The target, a stage 0 sporulation protein A homolog from Eubacteriales (possibly just one domain of it): MDNKIKVLIVEDDDDFAFLVRQHIAKETDMECVGVAANPNDAIRLSCKLLPHIVLMDLNLSISDLDGVETAKNIRIQSGAKIIILTSLESVKIVEYAVKKAFASDYLFKSQFSILCDTIRQVAGGTTPHQILIRKLILEDLSSAERGVLELMIGNDIGIKSANKTISNQKTSILKKLGLKNTNELIKLLG

The starting design, a 64-residue minibinder: PSELERLRVEYKARIAELQPLLAEYRANAPSPDMFAKAVETYIEINDTKGKLRKVERELARLAQ

Here is the predicted structure of the unmutated complex.
Amino acid sequence: MDNKIKVLIVEDDDDFAFLVRQHIAKETDMECVGVAANPNDAIRLSCKLLPHIVLMDLNLSISDLDGVETAKNIRIQSGAKIIILTSLESVKIVEYAVKKAFASDYLFKSQFSILCDTIRQVAGGTTPHQILIRKLILEDLSSAERGVLELMIGNDIGIKSANKTISNQKTSILKKLGLKNTNELIKLLG
Amino acid sequence: PSELERLRVEYKARIAELQPLLAEYRANAPSPDMFAKAVETYIEINDTKGKLRKVERELARLAQ
């Protein structure tokens, strides 16, 4: 296994994609393995190239929701960590996007100078930012639901009996997080 | 509203001015100096586009 951090760039702005690629190319500990300009290519290349990090632009075409859903699907299908890059500086839009994409971090495009350091921090493990983002993602869960979520992602072995209340709470958790099943939850939060 | 229209024109003009400079700096980007200029120019274009979007959103709101 080589030591380079593999980075996929998802960006339809040719100028920014060029700048990011050149910036990454200067670093000896990371490499750009591809560039995708649309959601379908982003998912396909993520599954083919298995990057550690995907740099995800939210401004991909018609709707910011398409970029958010694409990011979530990349995480589920490839296991890559997502760093959102955005020119959208609305706090509410960024908060929404980070929560719905289950992103590891975000940067404004104006923060270009710290991009490579951010990549290193996210690739290196769990960061303080990732911990805070996790708390934000889970903020609408009750205390009981957070307990059941921990069971779903880490303590789902050994105990076979489940009561109806736990089953209802699993359904509620999935609905609140916008997830289809426990497998998706494990991939995004586990 | 006439202030918003003036800003809209100003921001559009600035973006149009910067785009060919970005293209020039990008074409010469192997040079570290030109790469730095390309980054700075892109950041200003991006920031100005953000300001333009805010102005255009407000103009659309007032037209309702």
């Amino acid at each position: 296994m080589d030591n380079k951090i593999k980075v996929l760039i998802v960006e339809d702005d040719d100028d920014f994609a060029f700048l990011v690629r050149q910036h990454i190319a200067k670093e000896t500990d990371m490499e750009c393995v591809g560039v995708a300009a649309n959601p379908n290519d982003a998912i396909r290349l993520s599954c083919k190239l298995l990057p550690h990090i995907v740099l995800m632009d939210l401004n991909l075409s018609i709707s910011d929701l398409d970029g958010v859903e694409t990011a979530k699907n990349i995480r589920i299908q490839s296991g890559a960590k997502i760093i959102i890059l955005t020119s959208l500086e609305s706090v509410k839009i960024v908060e929404y996007a980070v929560k719905k994409a289950f992103a590891s971090d975000y940067l404004f495009k104006s923060q270009f100078s710290i991009l490579c350091d951010t990549i290193r921090q996210v690739a290196g493990g769990t960061t303080p930012h990732q911990i805070l983002i996790r708390k934000l993602i889970l903020e609408d869960l009750s205390s009981a639901e957070r307990g059941v979520l921990e069971l779903m992602i880490g303590n789902d072995i050994g105990i076979k009996s489940a009561n109806k209340t736990i089953s209802n709470q699993k359904t509620s958790i999935l609905k609140k997080l916008g997830l289809k099943n426990t497998n998706e939850l494990i991939k995004l939060l586990g | 509203p006439s202030e918003l229209e003036r800003l809209r024109v100003e921001y559009k003009a600035r973006i149009a001015e910067l785009q060919p400079l970005l293209a020039e700096y990008r074409a010469n980007a192997p040079s570290p100096d030109m790469f730095a200029k390309a980054v700075e120019t892109y950041i200003e274009i991006n920031d100005t586009k953000g300001k333009l979007r805010k102005v255009e959103r407000e103009l659309a709101r007032l037209a309702q």

The site on the target combines a helical stretch, including D14, D15, F16, F18, L19, Q22, H23 and K26, with loop residues D13, S87 and K109 through F112. Every structure and binding effect described here was computed, not measured, and could be mistaken.

The first step was F35→P, in the binder's second helix. The starting design had no reliable placement on the target, so F35 had no known partners. The variant was predicted to be a weaker binder, and the mutation was dropped. It could not be placed either, so contacts explain nothing here, though proline tends to disrupt helices.

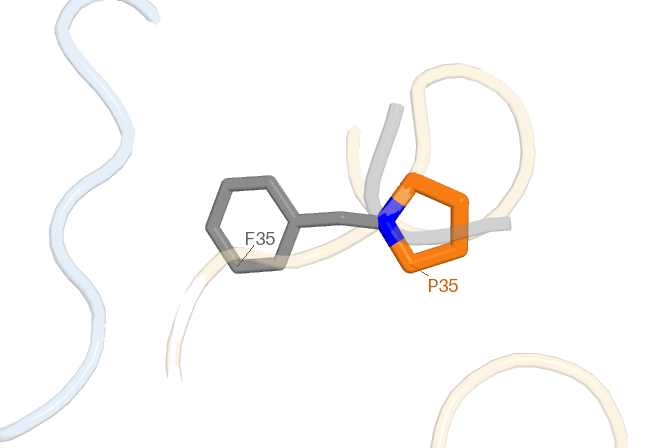
F35→P, with the old binder laid onto the new pose and no target residue near enough to draw; close-ups show old side chains in gray, new ones in orange and target residues in blue. Only one of the repeated predictions is pictured each time, with dashes for its possible hydrogen bonds; a bond that most other predictions lack is treated as absent in the text.

Next came I43→L in the same helix, again with no dependable contacts to go on. Of the two designs, the variant was the better predicted binder by far, and it became the best design so far. The binder now settled into a definite pose, with L43 grazing the target's K109 and S110. Such light contact hardly explains the gain, but leucine suits helices better than isoleucine and may have helped its neighbors line up.

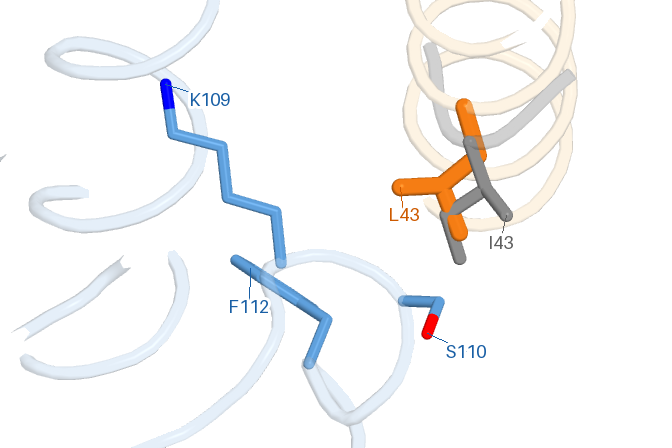
I43→L, with target residues K109, S110 and F112.

In that pose, the binder's Y42 hydrogen-bonded to the target's D13 and lay against D13, F16 and L19. Step three tried Y42→T. If tested, this variant would be expected to finish far behind the best design so far. The pose became uncertain, probably because threonine has a hydroxyl but neither the reach nor the broad face of tyrosine.

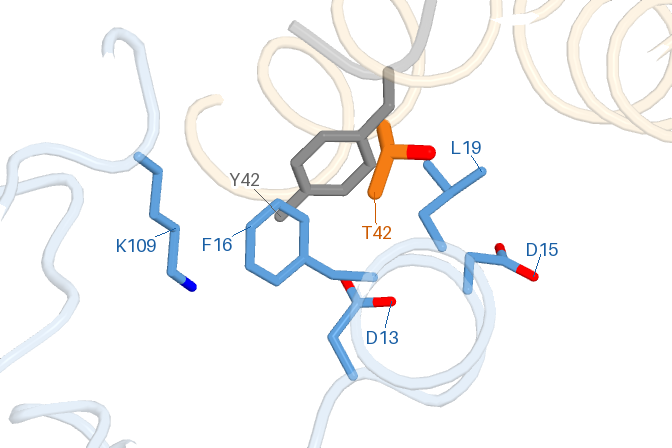
Y42→T, with target residues D13, D15, F16, L19 and K109.

Step four, Y42→M, replaced the same ring and its bond to D13 with a flexible, greasy chain. Modelled binding was much weaker, again with no trustworthy pose, so Y42 stayed. Hydrophobic bulk alone apparently could not substitute for a flat ring carrying a hydrogen-bond donor.

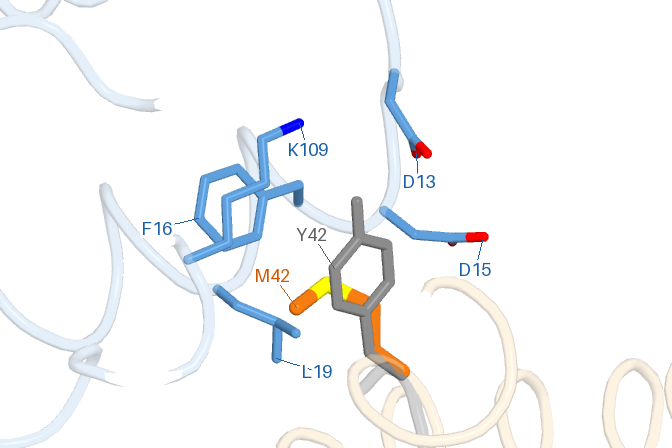
Y42→M, laid onto the earlier design's pose, with target residues D13, D15, F16, L19 and K109.

Step five made L22→K in the binder's first helix, where the leucine rested against the target's D15. The predictions preferred the best design so far by a wide margin. Lysine might seem a natural partner for aspartate, yet the variant had no settled position on the target. Perhaps leucine's compact shape mattered more, either at the interface or in bracing the binder's helices.

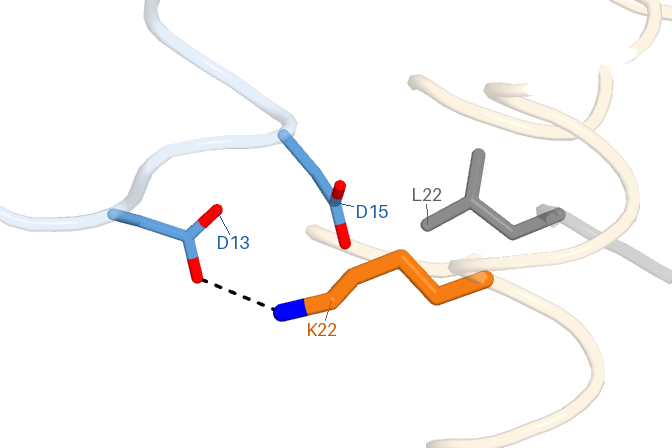
L22→K, with target residues D13 and D15.

Step six was Y42→W, another replacement for the tyrosine touching D13, F16 and L19. This variant should come out ahead, according to the predictions, and it was carried forward. Tryptophan kept the hydrogen bond to D13 and the existing packing, and also reached the target's K109. Its larger ring likely covered more surface while its NH took over as the donor.

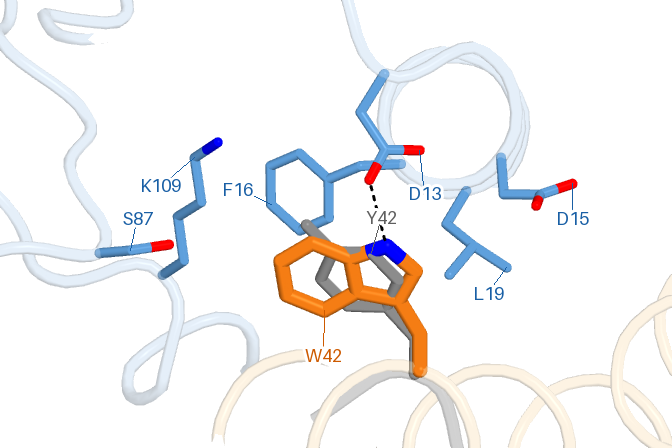
Y42→W, with target residues D13, D15, F16, L19, S87 and K109.

Step seven paired R26→P with F35→L. The binder's R26 had formed salt bridges with D14 and D15 and leaned on F18, while F35 nestled among L19, Q22, H23 and F112. The result was a weaker predicted binder and was set aside. L35 kept those partners and added the target's K26, but P26 only brushed F18, and the binder's A29 lost touch with that ring. A new hydrogen bond from the P30 backbone to K26 and contact between L43 and K109 did not compensate. The lost salt bridges are a plausible cause, though the two mutations cannot be separated.

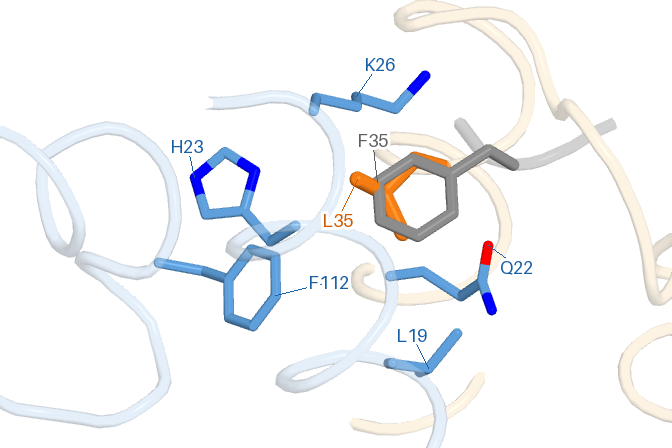
F35→L, with target residues L19, Q22, H23, K26 and F112.

Step eight combined L22→Y and L43→Q, replacing leucines that sat against the target's D15 and S110, respectively. The best design so far remained much the better binder in the calculations. Yet Y22 touched both D15 and L19, and Q43 hydrogen-bonded to the backbone of K109. The contacts do not explain the drop, and they show that extra interactions need not mean a better design.

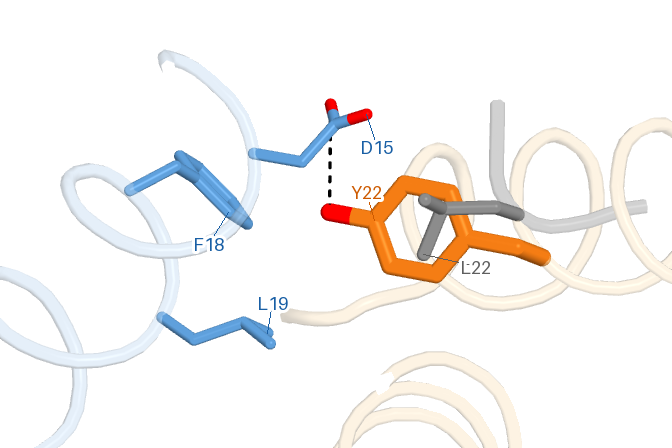
L22→Y, with target residues D15, F18 and L19.

In step nine, L22→N and R26→M changed both first-helix residues facing D15, including the arginine that also reached D14 and F18. In a test, the pair would be expected to fall well behind, and it was discarded. No convincing pose remained. Losing the leucine's packing, the arginine's charge or both could account for that.

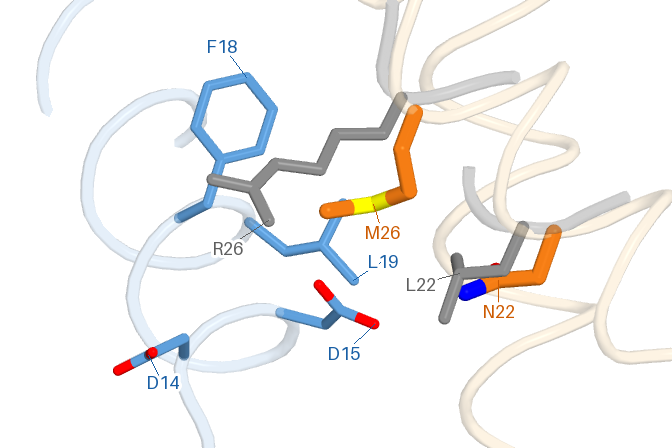
R26→M and L22→N, with target residues D14, D15, F18 and L19.

Step ten introduced R26→E, in place of the salt bridges to D14 and D15, and F35→D, in place of the ring among L19, Q22, H23 and F112. This made a far weaker predicted binder that could not be reliably placed, and neither mutation was kept. Both are suspect: glutamate would face two like charges, and aspartate would put a charge on a partly greasy patch.

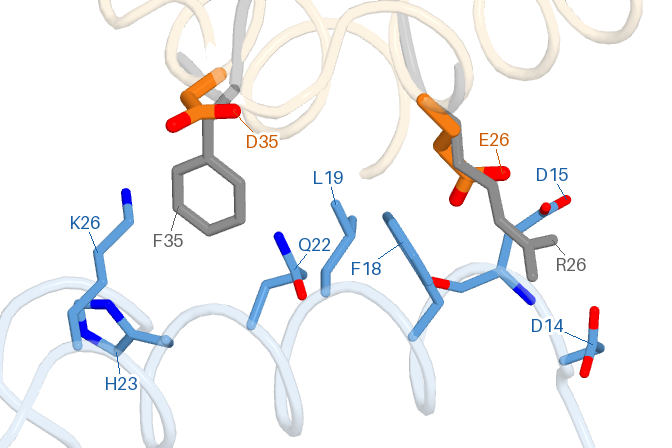
F35→D and R26→E, laid onto the earlier design's pose, with target residues D14, D15, F18, L19, Q22, H23 and K26.

Step eleven brought N46→D and D47→A. The binder's N46 hydrogen-bonded to the target's S87, while D47 had no lasting partner on the target. Here the better computed binder was the variant, and both mutations were kept. D46 still bonded to S87 and A47 stayed clear of the target, so the contacts leave the gain unexplained. A carboxylate may accept serine's hydrogen bond more strongly, or alanine may steady the helix.

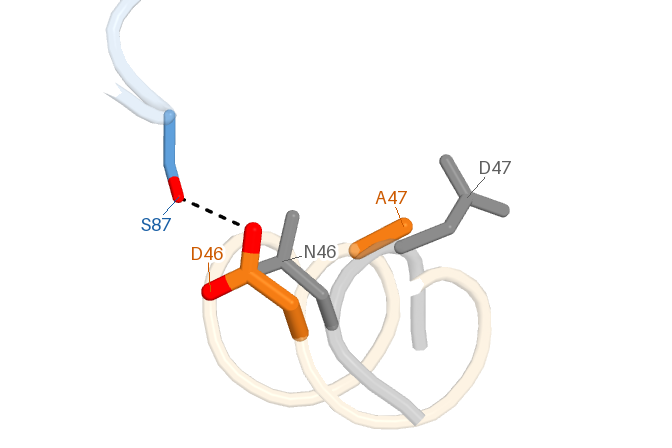
N46→D and D47→A, with target residue S87.

Step twelve joined R26→Q, at the arginine paired with D14 and D15, to K49→H, at a lysine without consistent target contact. The expectation was that this variant would trail badly, so it was dropped. Q26 lay against D15 and F18 and hydrogen-bonded to the D15 backbone, while H49 found no steady partner. A neutral side chain probably could not make up for the salt bridges, although an effect of H49 cannot be excluded.

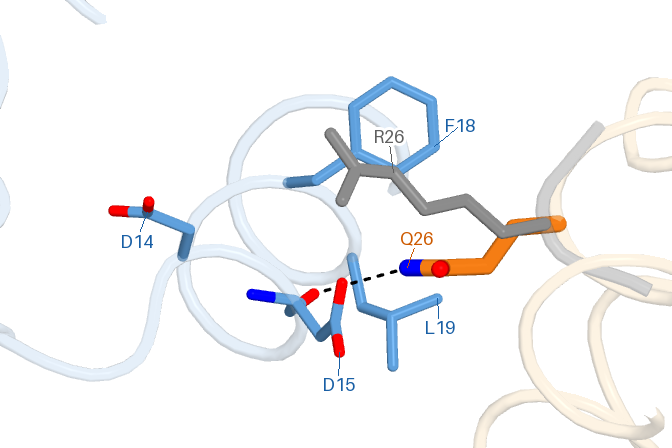
R26→Q, with target residues D14, D15, F18 and L19.

Step thirteen made P30→R and V39→Y. P30, in the binder's loop, just brushed the target's Q22, and V39 sat against L19 and F112. The variant was predicted to bind more strongly and became the best design so far. R30 still only skimmed Q22, whereas Y39 hydrogen-bonded to the backbone of K109, S110, Q111 and F112 and lay against S110 and F112. A hydroxyl reaching into that loop is the likelier source of the gain, but it was never tried alone.

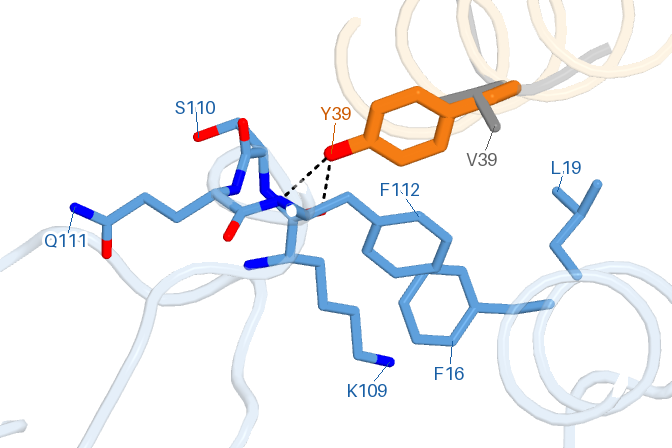
V39→Y, with target residues F16, L19, K109, S110, Q111 and F112.

Step fourteen tried A29→T, where the binder's loop met F18, together with D46→Q, at the hydrogen bond to S87. Between the two designs, the predictions favored the best design so far. T29 still met F18, but Q46 lost S87 and only glanced off D13. Glutamine may be too long for a bond that asparagine and aspartate both made, though threonine could share the blame.

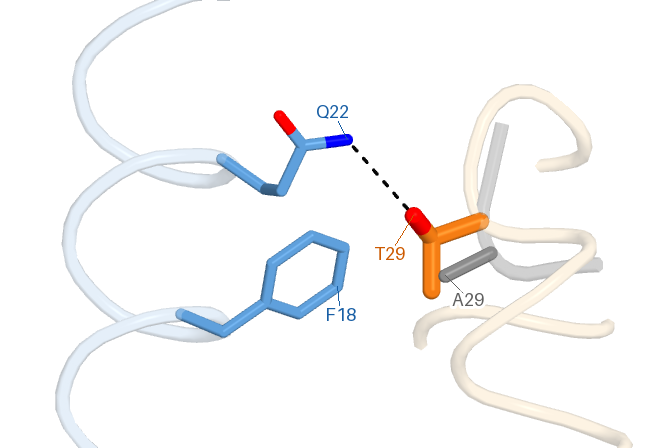
A29→T, with target residues F18 and Q22.

Step fifteen, F35→A, removed the ring that touched L19, Q22, H23 and F112. If tested, it would be expected to come out behind, so F35 stayed. Alanine made only faint contact with L19 and Q22. The A29 backbone gained a hydrogen bond to Q22, but Y39 lost its bond to Q111. The ring seems to fill space that a methyl group cannot.

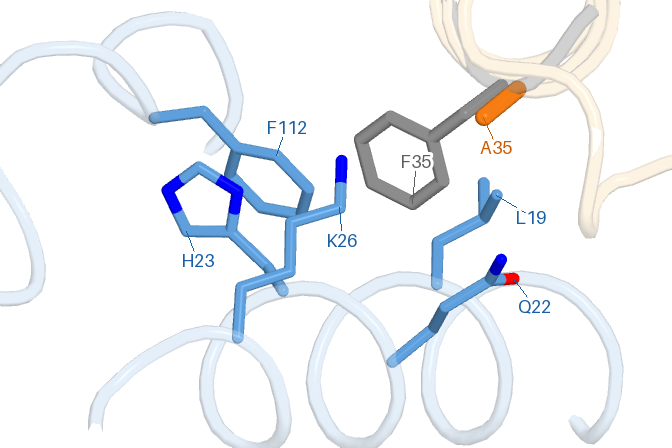
F35→A, with target residues L19, Q22, H23, K26 and F112.

Step sixteen was W42→N, at the tryptophan bonded to D13 and spread across F16, L19 and K109. The modelled variant was a much weaker binder and was not kept. N42 touched only F16. The binder's A38, Y39 and L43 picked up contacts with L19, F16 and K109, respectively, but A29 lost F18 and Y39 lost S110. As with threonine, a small polar side chain seemed unable to span this patch.

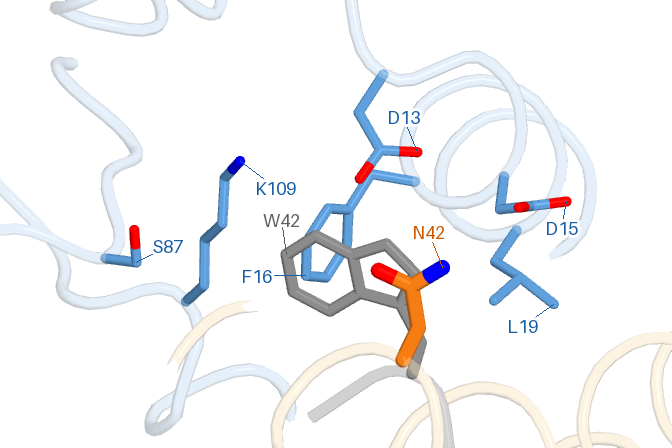
W42→N, with target residues D13, D15, F16, L19, S87 and K109.

The overall best was the design from step thirteen, carrying P30→R, V39→Y, Y42→W, I43→L, N46→D and D47→A. It had a confidently modelled interface and was predicted to bind far better than the start.

Its sequence: PSELERLRVEYKARIAELQPLLAEYRANARSPDMFAKAYETWLEIDATKGKLRKVERELARLAQ

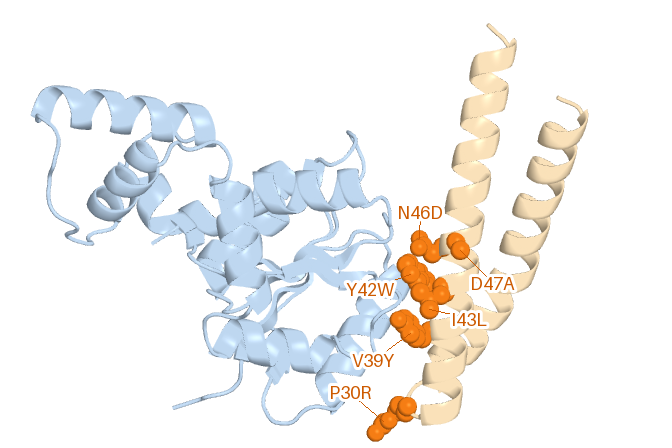
The whole final complex, with the target in pale blue, the binder in pale orange and side chains that differ from the start as orange spheres.

For this target, the predictions favor a binder with aromatic side chains along its second helix. Position 42 wants a large ring that donates a hydrogen bond to the target's D13 while covering F16 and L19, ideally tryptophan. Phenylalanine suits position 35, against L19, Q22, H23 and F112, and tyrosine at 39 can reach the backbone of the K109–F112 loop. Leucine is favored over isoleucine at 43, and a short hydrogen-bonding side chain such as aspartate fits at 46, beside S87.

On the first helix and the loop after it, the favored arrangement is leucine at 22 against the target's D15, arginine at 26 pairing with D14 and D15, and alanine at 29 against F18. The evidence for positions 26, 29, 39 and 46 comes only from paired mutations, so it is less certain. The predictions argue against non-aromatic residues at 42, alanine or proline at 35, lysine or other polar replacements at 22, and giving up the positive charge at 26.